The target is bacteriophage N4 adsorption protein B from Planctomycetota, or possibly one domain of it.

Target sequence: MNHPFVKYLMERDLIPHTTSRHLNGKTCLVREPLGMIAVGHGMLDSSQIDMILDRQRESSERFGEIAISLGFLTPEQVRTLIKIQEFRAASVLAEALALAGVLRYEDAVRYLGAFLAGDEELISMVANP

Starting binder: MPDEEDLTYEEALELFRRDIRDAFAEFRASGGGDWRALFAIFRDIADEFLDRVTRAARRRRRR

Predicted starting complex, target first:
């Protein structure tokens, strides 16, 4: 339901609950499709995308599962694509929170960095210089 | 030459995490000021993570 970054902020009381509920309704709008990411990095070409999408119309399998079964991507590549999709959406959400005035830009990028690096010390760094 | 050819997913992820920490520390040390630029730097680091995993996976895929 919640994007992992929104959940991360909520668990640490870094944004209001009302903001998190609003963002929960918007997170799928900021998620870049895995195929778009893969094409942008030369991991798949347009014909491979077409084959995956054709298979997807005939099954309930997810994009990554089909890419693996067709031999176009490895499980490690798909795992990384999913992680990158998560990170890119987190970046868009963090910047959106700053633009909306919910967070200062410094806090938004600091919290994003803590989320990406898995480093809680970044949250407290420079908070009160 | 970077040691990329045998990276596991977890090793590549750890390099990514280190690079995020280093980029933030360098930004602060330089006096900061352009927080929007740091968002872009984080994205570049994430792209490198994906590229590293892809190169390693392609080498192993033909086994």
């Amino acid at each position: 339901m919640n994007h992992p970054f929104v959940k991360y902020l909520m668990e640490r009381d870094l944004i209001p609950h009302t903001t998190s509920r609003h963002l929960n309704g918007k997170t799928c709008l900021v998620r870049e499709p895995l195929g778009m990411i893969a094409v942008g990095h030369g991991m798949l070409d347009s014909s491979q995308i077409d084959m995956i999408l054709d298979r997807q119309r005939e099954s309930s399998e997810r994009f990554g599962e089909i890419a693996i079964s067709l031999g176009f991507l490895t499980p490690e590549q798909v795992r990384t694509l999913i992680k990158i999709q998560e990170f890119r959406a987190a970046s868009v959400l963090a910047e959106a929170l700053a633009l909306a005035g919910v967070l200062r830009y410094e806090d938004a990028v600091r919290y994003l960095g803590a989320f990406l690096a898995g480093d809680e010390e970044l949250i407290s760094m420079v908070a009160n210089p | 030459m970077p040691d990329e050819e045998d990276l596991t997913y977890e090793e590549a992820l750890e390099l990514f995490r280190r690079d995020i920490r280093d980029a933030f520390a360098e930004f602060r040390a330089s006096g900061g000021g352009d927080w929007r630029a740091l968002f872009a730097i984080f994205r570049d680091i994430a792209d490198e993570f994906l590229d590293r995993v892809t190169r390693a996976a392609r080498r192993r895929r033909r086994r």

The site is mostly helical. Nonpolar target residues such as I84, F87, V109, L112 and L116 lie among charged ones such as R79, R88, E95 and E106, with loops supplying M43, D119 and M125. The binder meets it with two helices and serves as the first baseline, the design each round must beat. Every structure and binding effect described here is calculated, not measured.

What happens when the binder takes Y9N, R17K and F39D? Y9 rests on the target's R79 and T80, R17 on A117, and F39 on A94, E95, A108, V109 and L112. The variant is predicted to bind far worse, and no reliable pose emerges. Putting a charge in F39's largely nonpolar surroundings is a plausible cause, though any of the replacements could contribute.

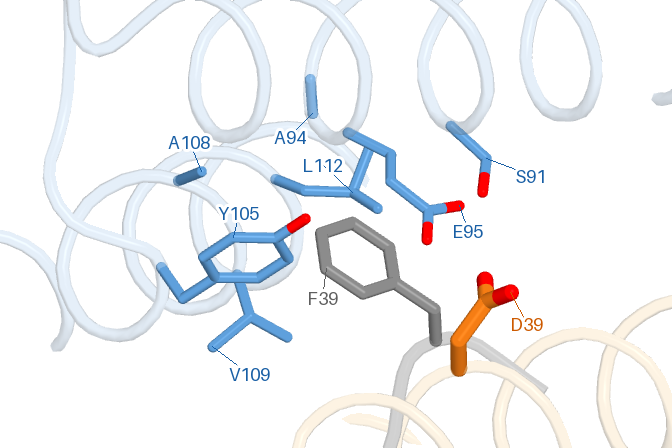
F39D laid onto the earlier pose, with the old side chain gray, the new one orange and target residues, including E95, V109 and L112, blue. Here and below, any dashes link polar atoms that lie close in one sampled model; the discussion ignores those that don't recur across predictions.

How do R28W, W35R and L38Y fare? R28 touches the target's M125, W35 lies against Y105, E106 and V109, and L38 meets V109. Predicted binding is about the same, so the baseline stays. W28 extends to V126, A127 and N128, Y38 keeps V109, and R35 trades V109 for a salt bridge with E106. Gains and losses may cancel.

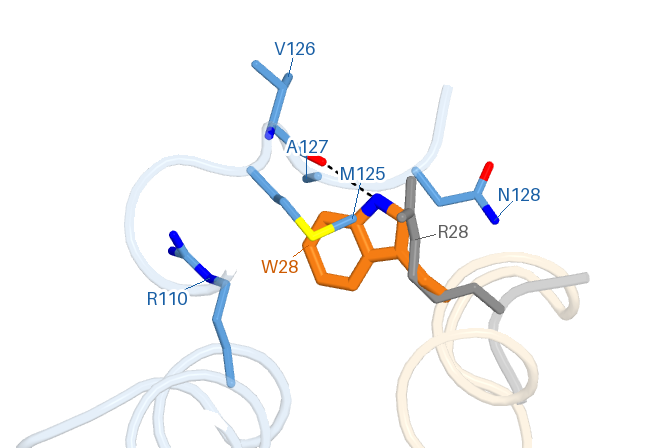
R28W beside the target's M125, V126, A127 and N128.

What about F16Y, R36V and A46W? F16 sits on the target's F87 and L116, R36 forms a salt bridge with E95 and a hydrogen bond with Y105, and A46 grazes I84. This is a much poorer predicted binder, with no dependable pose. Crowding by tryptophan, a buried hydroxyl or the lost polar links could each be responsible.

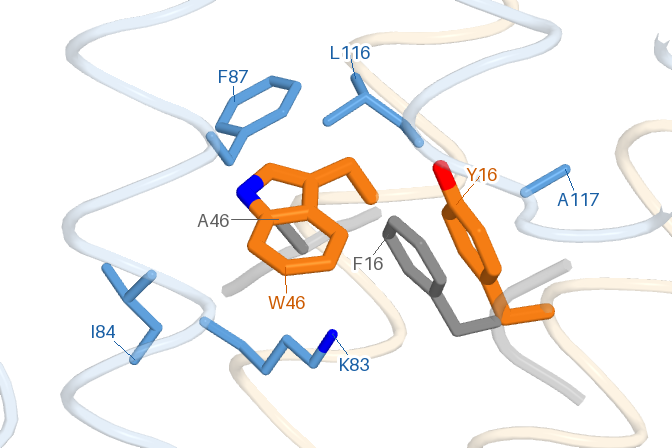
A46W and F16Y with the target's I84, F87 and L116.

What follows from R21D, F49N and L50A? R21 touches the target's D119, F49 lies on T80 and K83, and L50 nestles among H41, M43, T80, L81 and I84. The design is predicted to bind much worse and cannot be placed with confidence. It probably suffers from losing nonpolar bulk, and perhaps from setting an acid near D119.

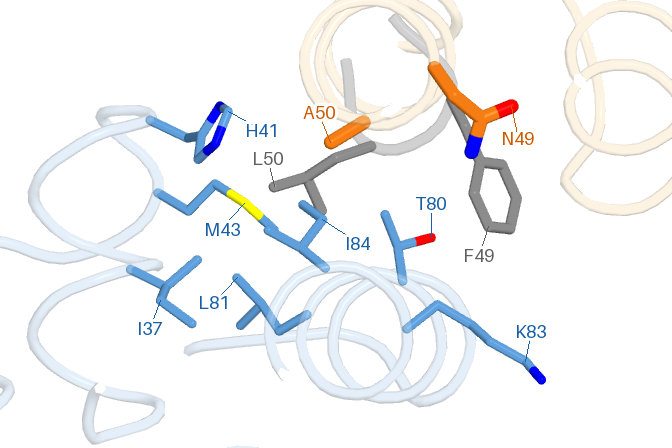
L50A and F49N with the target's H41, M43, T80, K83 and I84.

How does the binder respond to R17E and I20F? R17 contacts the target's A117, while I20 fits against G113, L116 and A117. It becomes a far poorer predicted binder, again without a trustworthy pose. Glycine and alanine let helices approach closely, so phenylalanine may not fit, although the charge reversal could also matter.

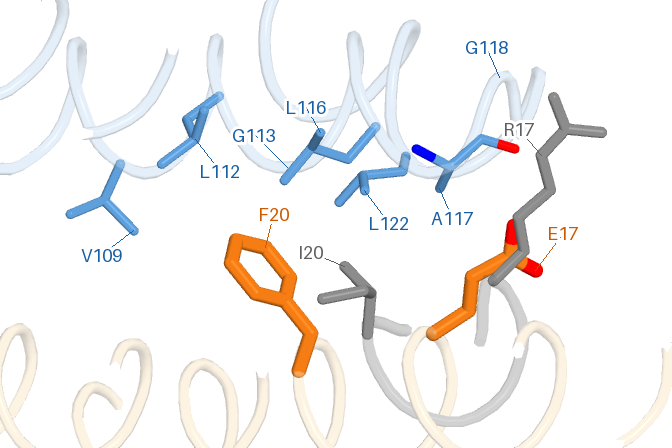
I20F and R17E near the target's G113, L116 and A117.

What does F24V do alone? F24 leans on the target's R110 and L122. The variant is predicted to bind better and becomes the baseline. V24 keeps only L122, so added contact at this position is not the explanation. A compact nonpolar side chain may simply let the helix settle more easily.

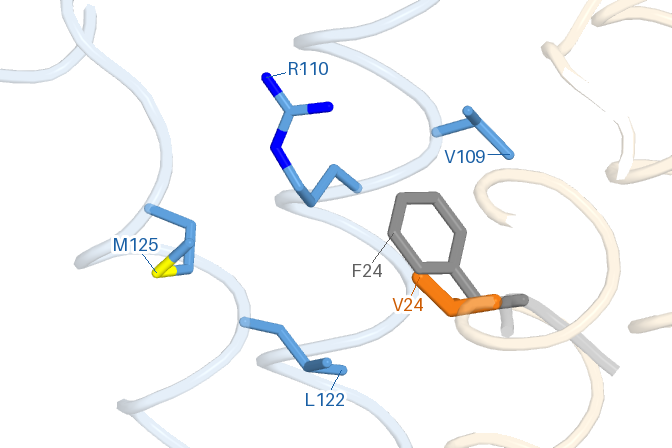
F24V with the target's R110 and L122.

What comes of Y9F and R21K? In this baseline, Y9 touches the target's E76, R79 and T80, and R21 makes a salt bridge with D119. The pair is predicted to bind worse and is dropped. F9 keeps the same neighbors, while K21 touches A117 and D119 without the bridge. Losing that bridge, or a hydroxyl suited to polar surroundings, may be the cost.

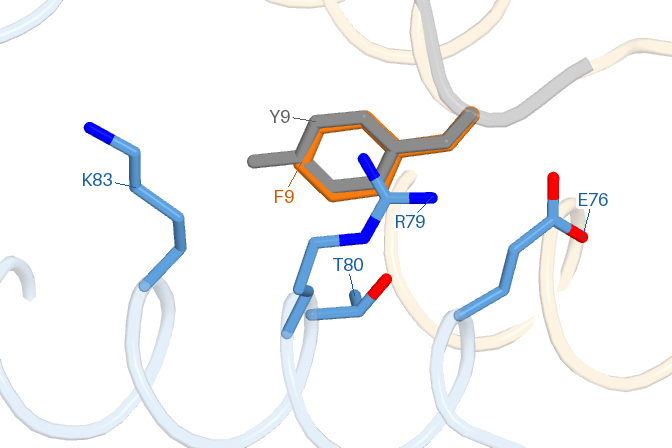
Y9F against the target's E76, R79 and T80.

How do R17A, D47E and L50V turn out? R17 touches the target's A117, D47 bonds with H41 and R88, and L50 fills the hollow by M43 and L81. The result is a far poorer predicted binder. A17 still meets A117 and E47 keeps both polar links, but V50 no longer reaches M43 or L81. An underfilled hollow is a likely contributor.

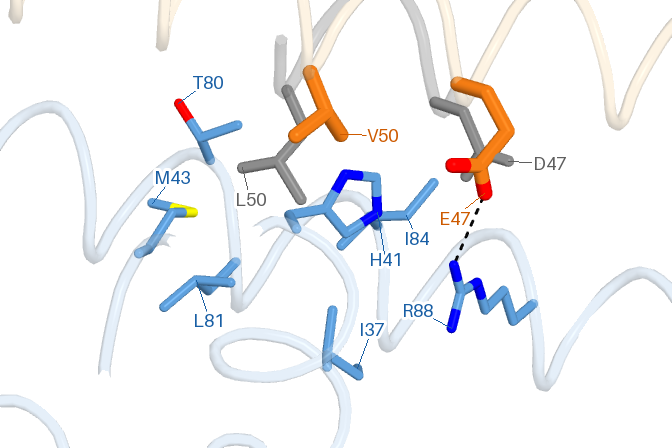
L50V and D47E with the target's H41, M43, L81 and R88.

What is the effect of F27Y and T54N? F27 has no lasting contact with the target, and T54 hydrogen-bonds to Q77. This design is a better predicted binder, and both replacements join the baseline. Y27 hydrogen-bonds to E106, while N54 keeps the Q77 bond and adds M43. Either could help, and the gain comes even though binder R21 loses its salt bridge.

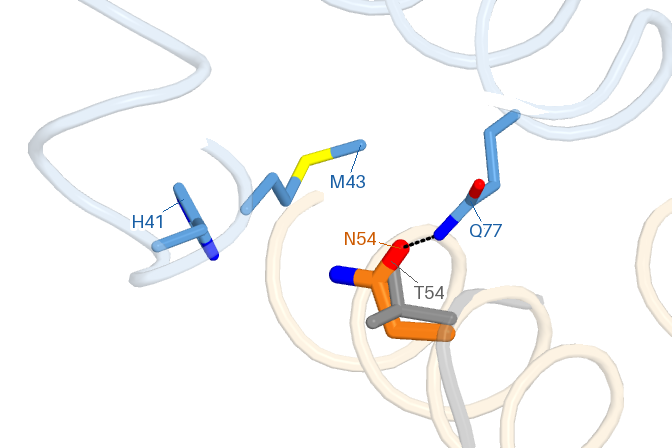
T54N near the target's H41, M43 and Q77.

What happens with F39L? F39 spans the target's A94, E95, A108, V109 and L112. Predicted binding hardly changes, and the baseline stands. L39 retains only V109, which suggests that a smaller nonpolar side chain suffices here.

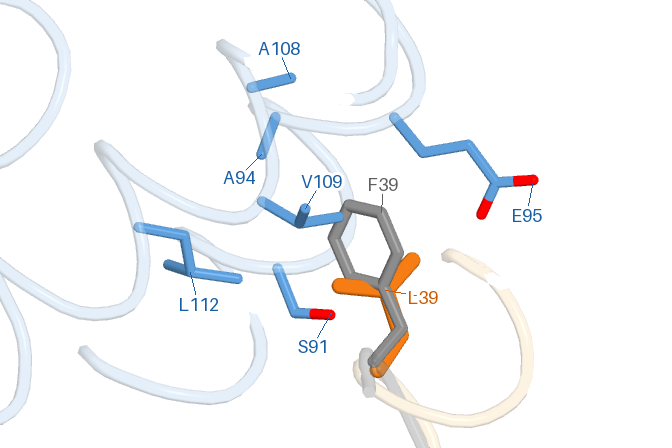
F39L with the target's A94, E95, V109 and L112.

And with F49Y? F49 now rests on the target's T80. The variant is predicted to bind about as well and is not adopted. Y49 touches both T80 and I84, so the ring still packs and the hydroxyl appears to be tolerated.

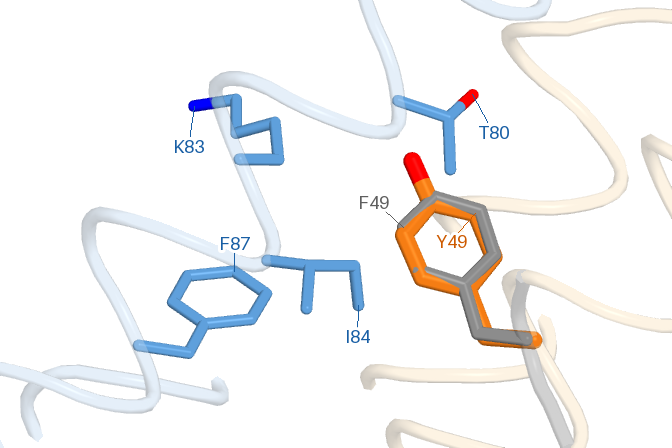
F49Y beside the target's T80 and I84.

Where do A12L and I20V lead? A12 makes no steady contact, and I20 lies on the target's G113, L116 and A117. The prediction is essentially level, leaving the baseline in place. L12 also stays clear of the target and V20 keeps isoleucine's partners, so the extra carbon at position 20 seems dispensable.

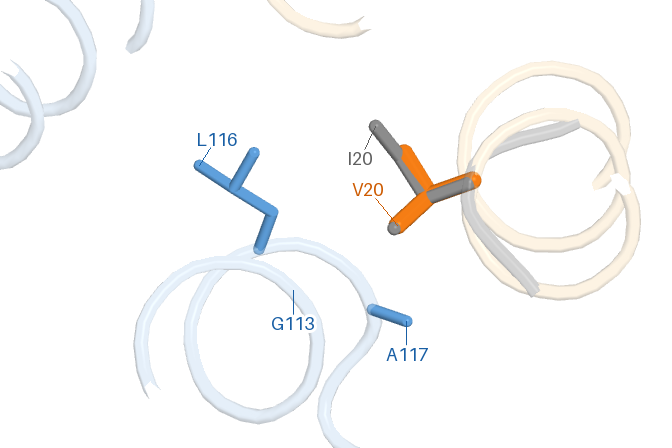
I20V against the target's G113, L116 and A117.

What does F39D do by itself? F39 covers the target patch running from A94 and E95 to V109 and L112. The variant is predicted to bind worse. D39 gives up that packing for a hydrogen bond to S91. Since leucine is tolerated, the trouble is probably a charge in a nonpolar spot near acidic E95, more than the missing ring.

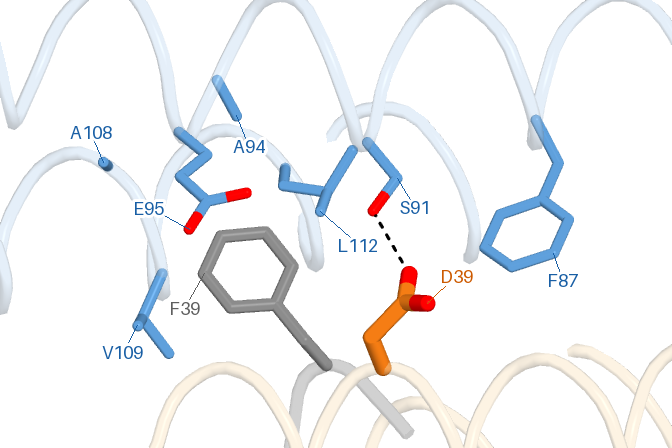
F39D with the target's S91, E95, V109 and L112.

How do R28G, F42S and D51E compare with the baseline? R28 touches the target's M125, F42 presses on V109, L112, G113 and L116, and D51 hydrogen-bonds to H41. Together they make a poorer predicted binder. E51 preserves its bond, but G28 loses contact and S42 only brushes the surface. Lost packing is the likely cause, and glycine may also loosen the helix.

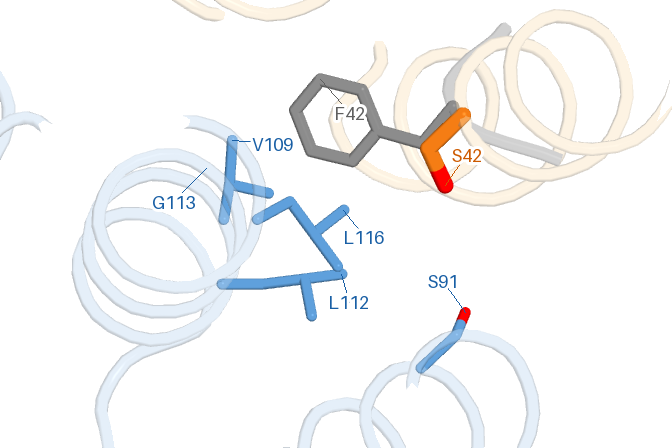
F42S facing the target's V109, L112, G113 and L116.

What about L38Y on its own? L38 lies against the target's V109. Predicted binding stays much the same, and leucine is kept. Y38 makes only glancing contact with V109, so the larger ring appears to find nothing more to hold.

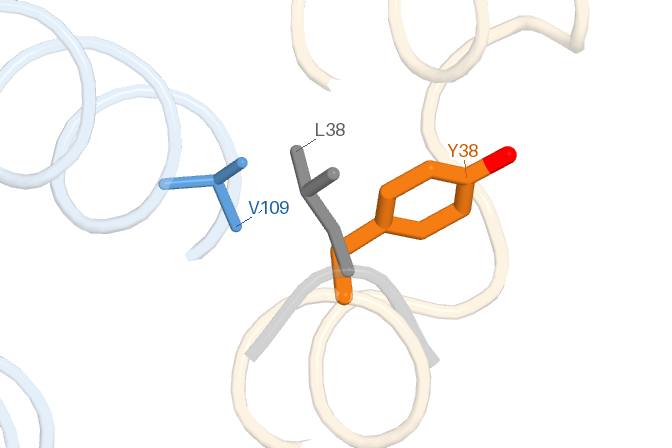
L38Y next to the target's V109.

What results from V24Q, L50W and A57S? V24 touches the target's L122, L50 occupies the hollow by M43 and L81, and A57 meets Q77. The design is predicted to bind far worse. Q24 leaves L122 for G113 and a hydrogen bond to the R110 backbone, W50 misses L81, and S57 stays on Q77. Tryptophan may be too bulky, or glutamine too polar, but the effects cannot be separated.

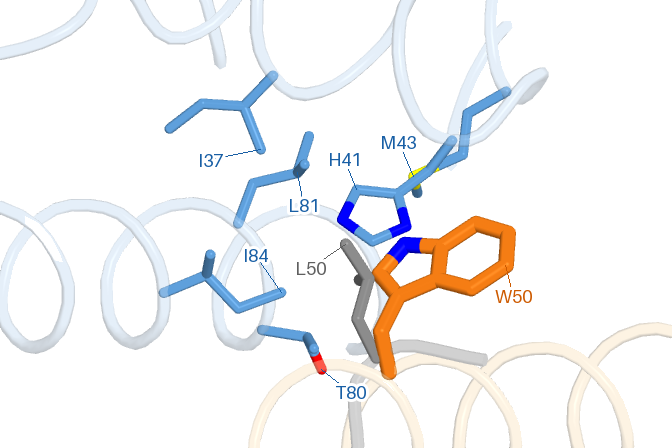
L50W among the target's H41, M43, T80, L81 and I84.

How do I20V, R28L and A46M work out? I20 sits on the target's G113, L116 and A117, R28 touches M125, and A46 scarcely reaches I84. This is a better predicted binder and becomes the baseline. V20 keeps the same partners, L28 touches M125 and A127, and M46 reaches F87, R88 and L116. Because I20V made little difference alongside A12L, new packing at 28 or 46 is the likelier source, though neither is tested alone.

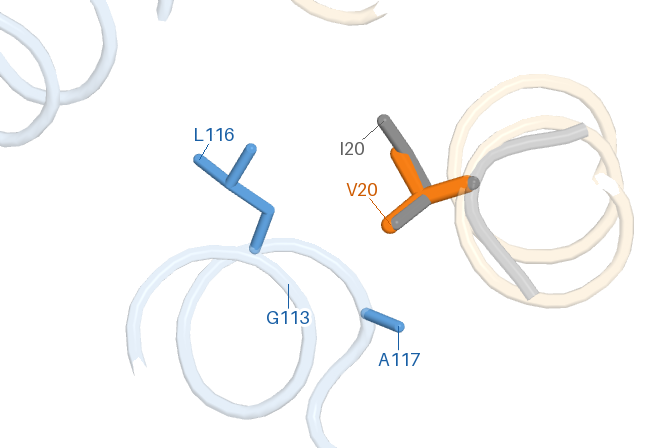
I20V with the target's G113, L116 and A117.

What happens with E10G, R21M and F42D? E10 forms a salt bridge with the target's R79, R21 touches D119, and F42 covers V109, L112, G113 and L116. The variant is predicted to bind much worse. G10 loses its bridge, M21 lies on A117, D119 and L122, and D42 keeps only L116. A charge on this nonpolar surface is probably costly, though the other replacements may share the blame.

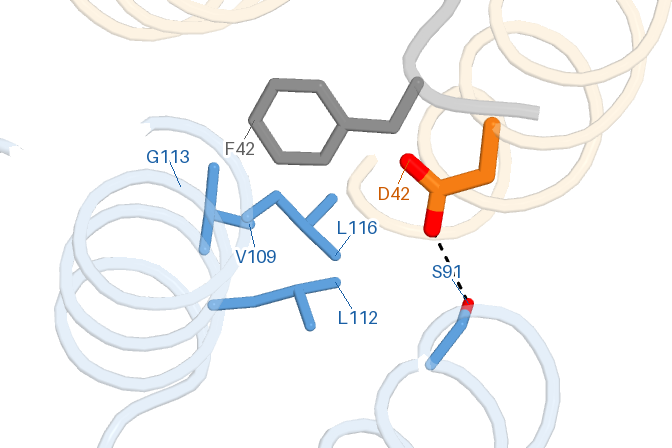
F42D facing the target's V109, L112, G113 and L116.

The best design is the baseline from round 17, carrying I20V, F24V, F27Y, R28L, A46M and T54N. It is predicted to bind far better than the starting binder, with a confidently modelled interface.

Final binder: MPDEEDLTYEEALELFRRDVRDAVAEYLASGGGDWRALFAIFRDIMDEFLDRVNRAARRRRRR

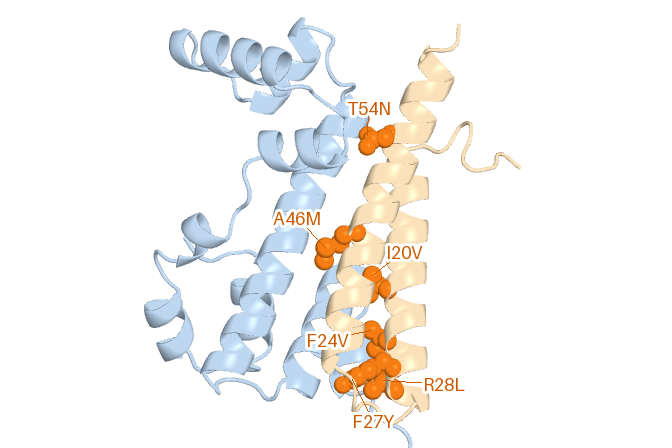
The final complex, with the target pale blue, the binder pale orange and side chains that differ from the start as orange spheres.

So what does this target want from a binder? The predictions favor a nonpolar core, with binder F16, F39, F42 and M46 covering the target surface around F87, V109, L112 and L116. Position 39 accepts leucine as well as phenylalanine. Compact side chains suit positions 20 and 24, and leucine suits 28 and 50, while 38 and 49 tolerate tyrosine without gain. Around this core, the favored design pairs binder E10 with R79, D47 with R88 and H41, D51 with H41, and N54 with Q77. Its Y27 rests on V109, having lost the bond to E106.

The clearest thing to avoid is aspartate at 39. Small polar or acidic residues at 42, smaller or much larger ones at 50, and phenylalanine at 20 also look unfavorable in the predictions, although each is seen only alongside other replacements.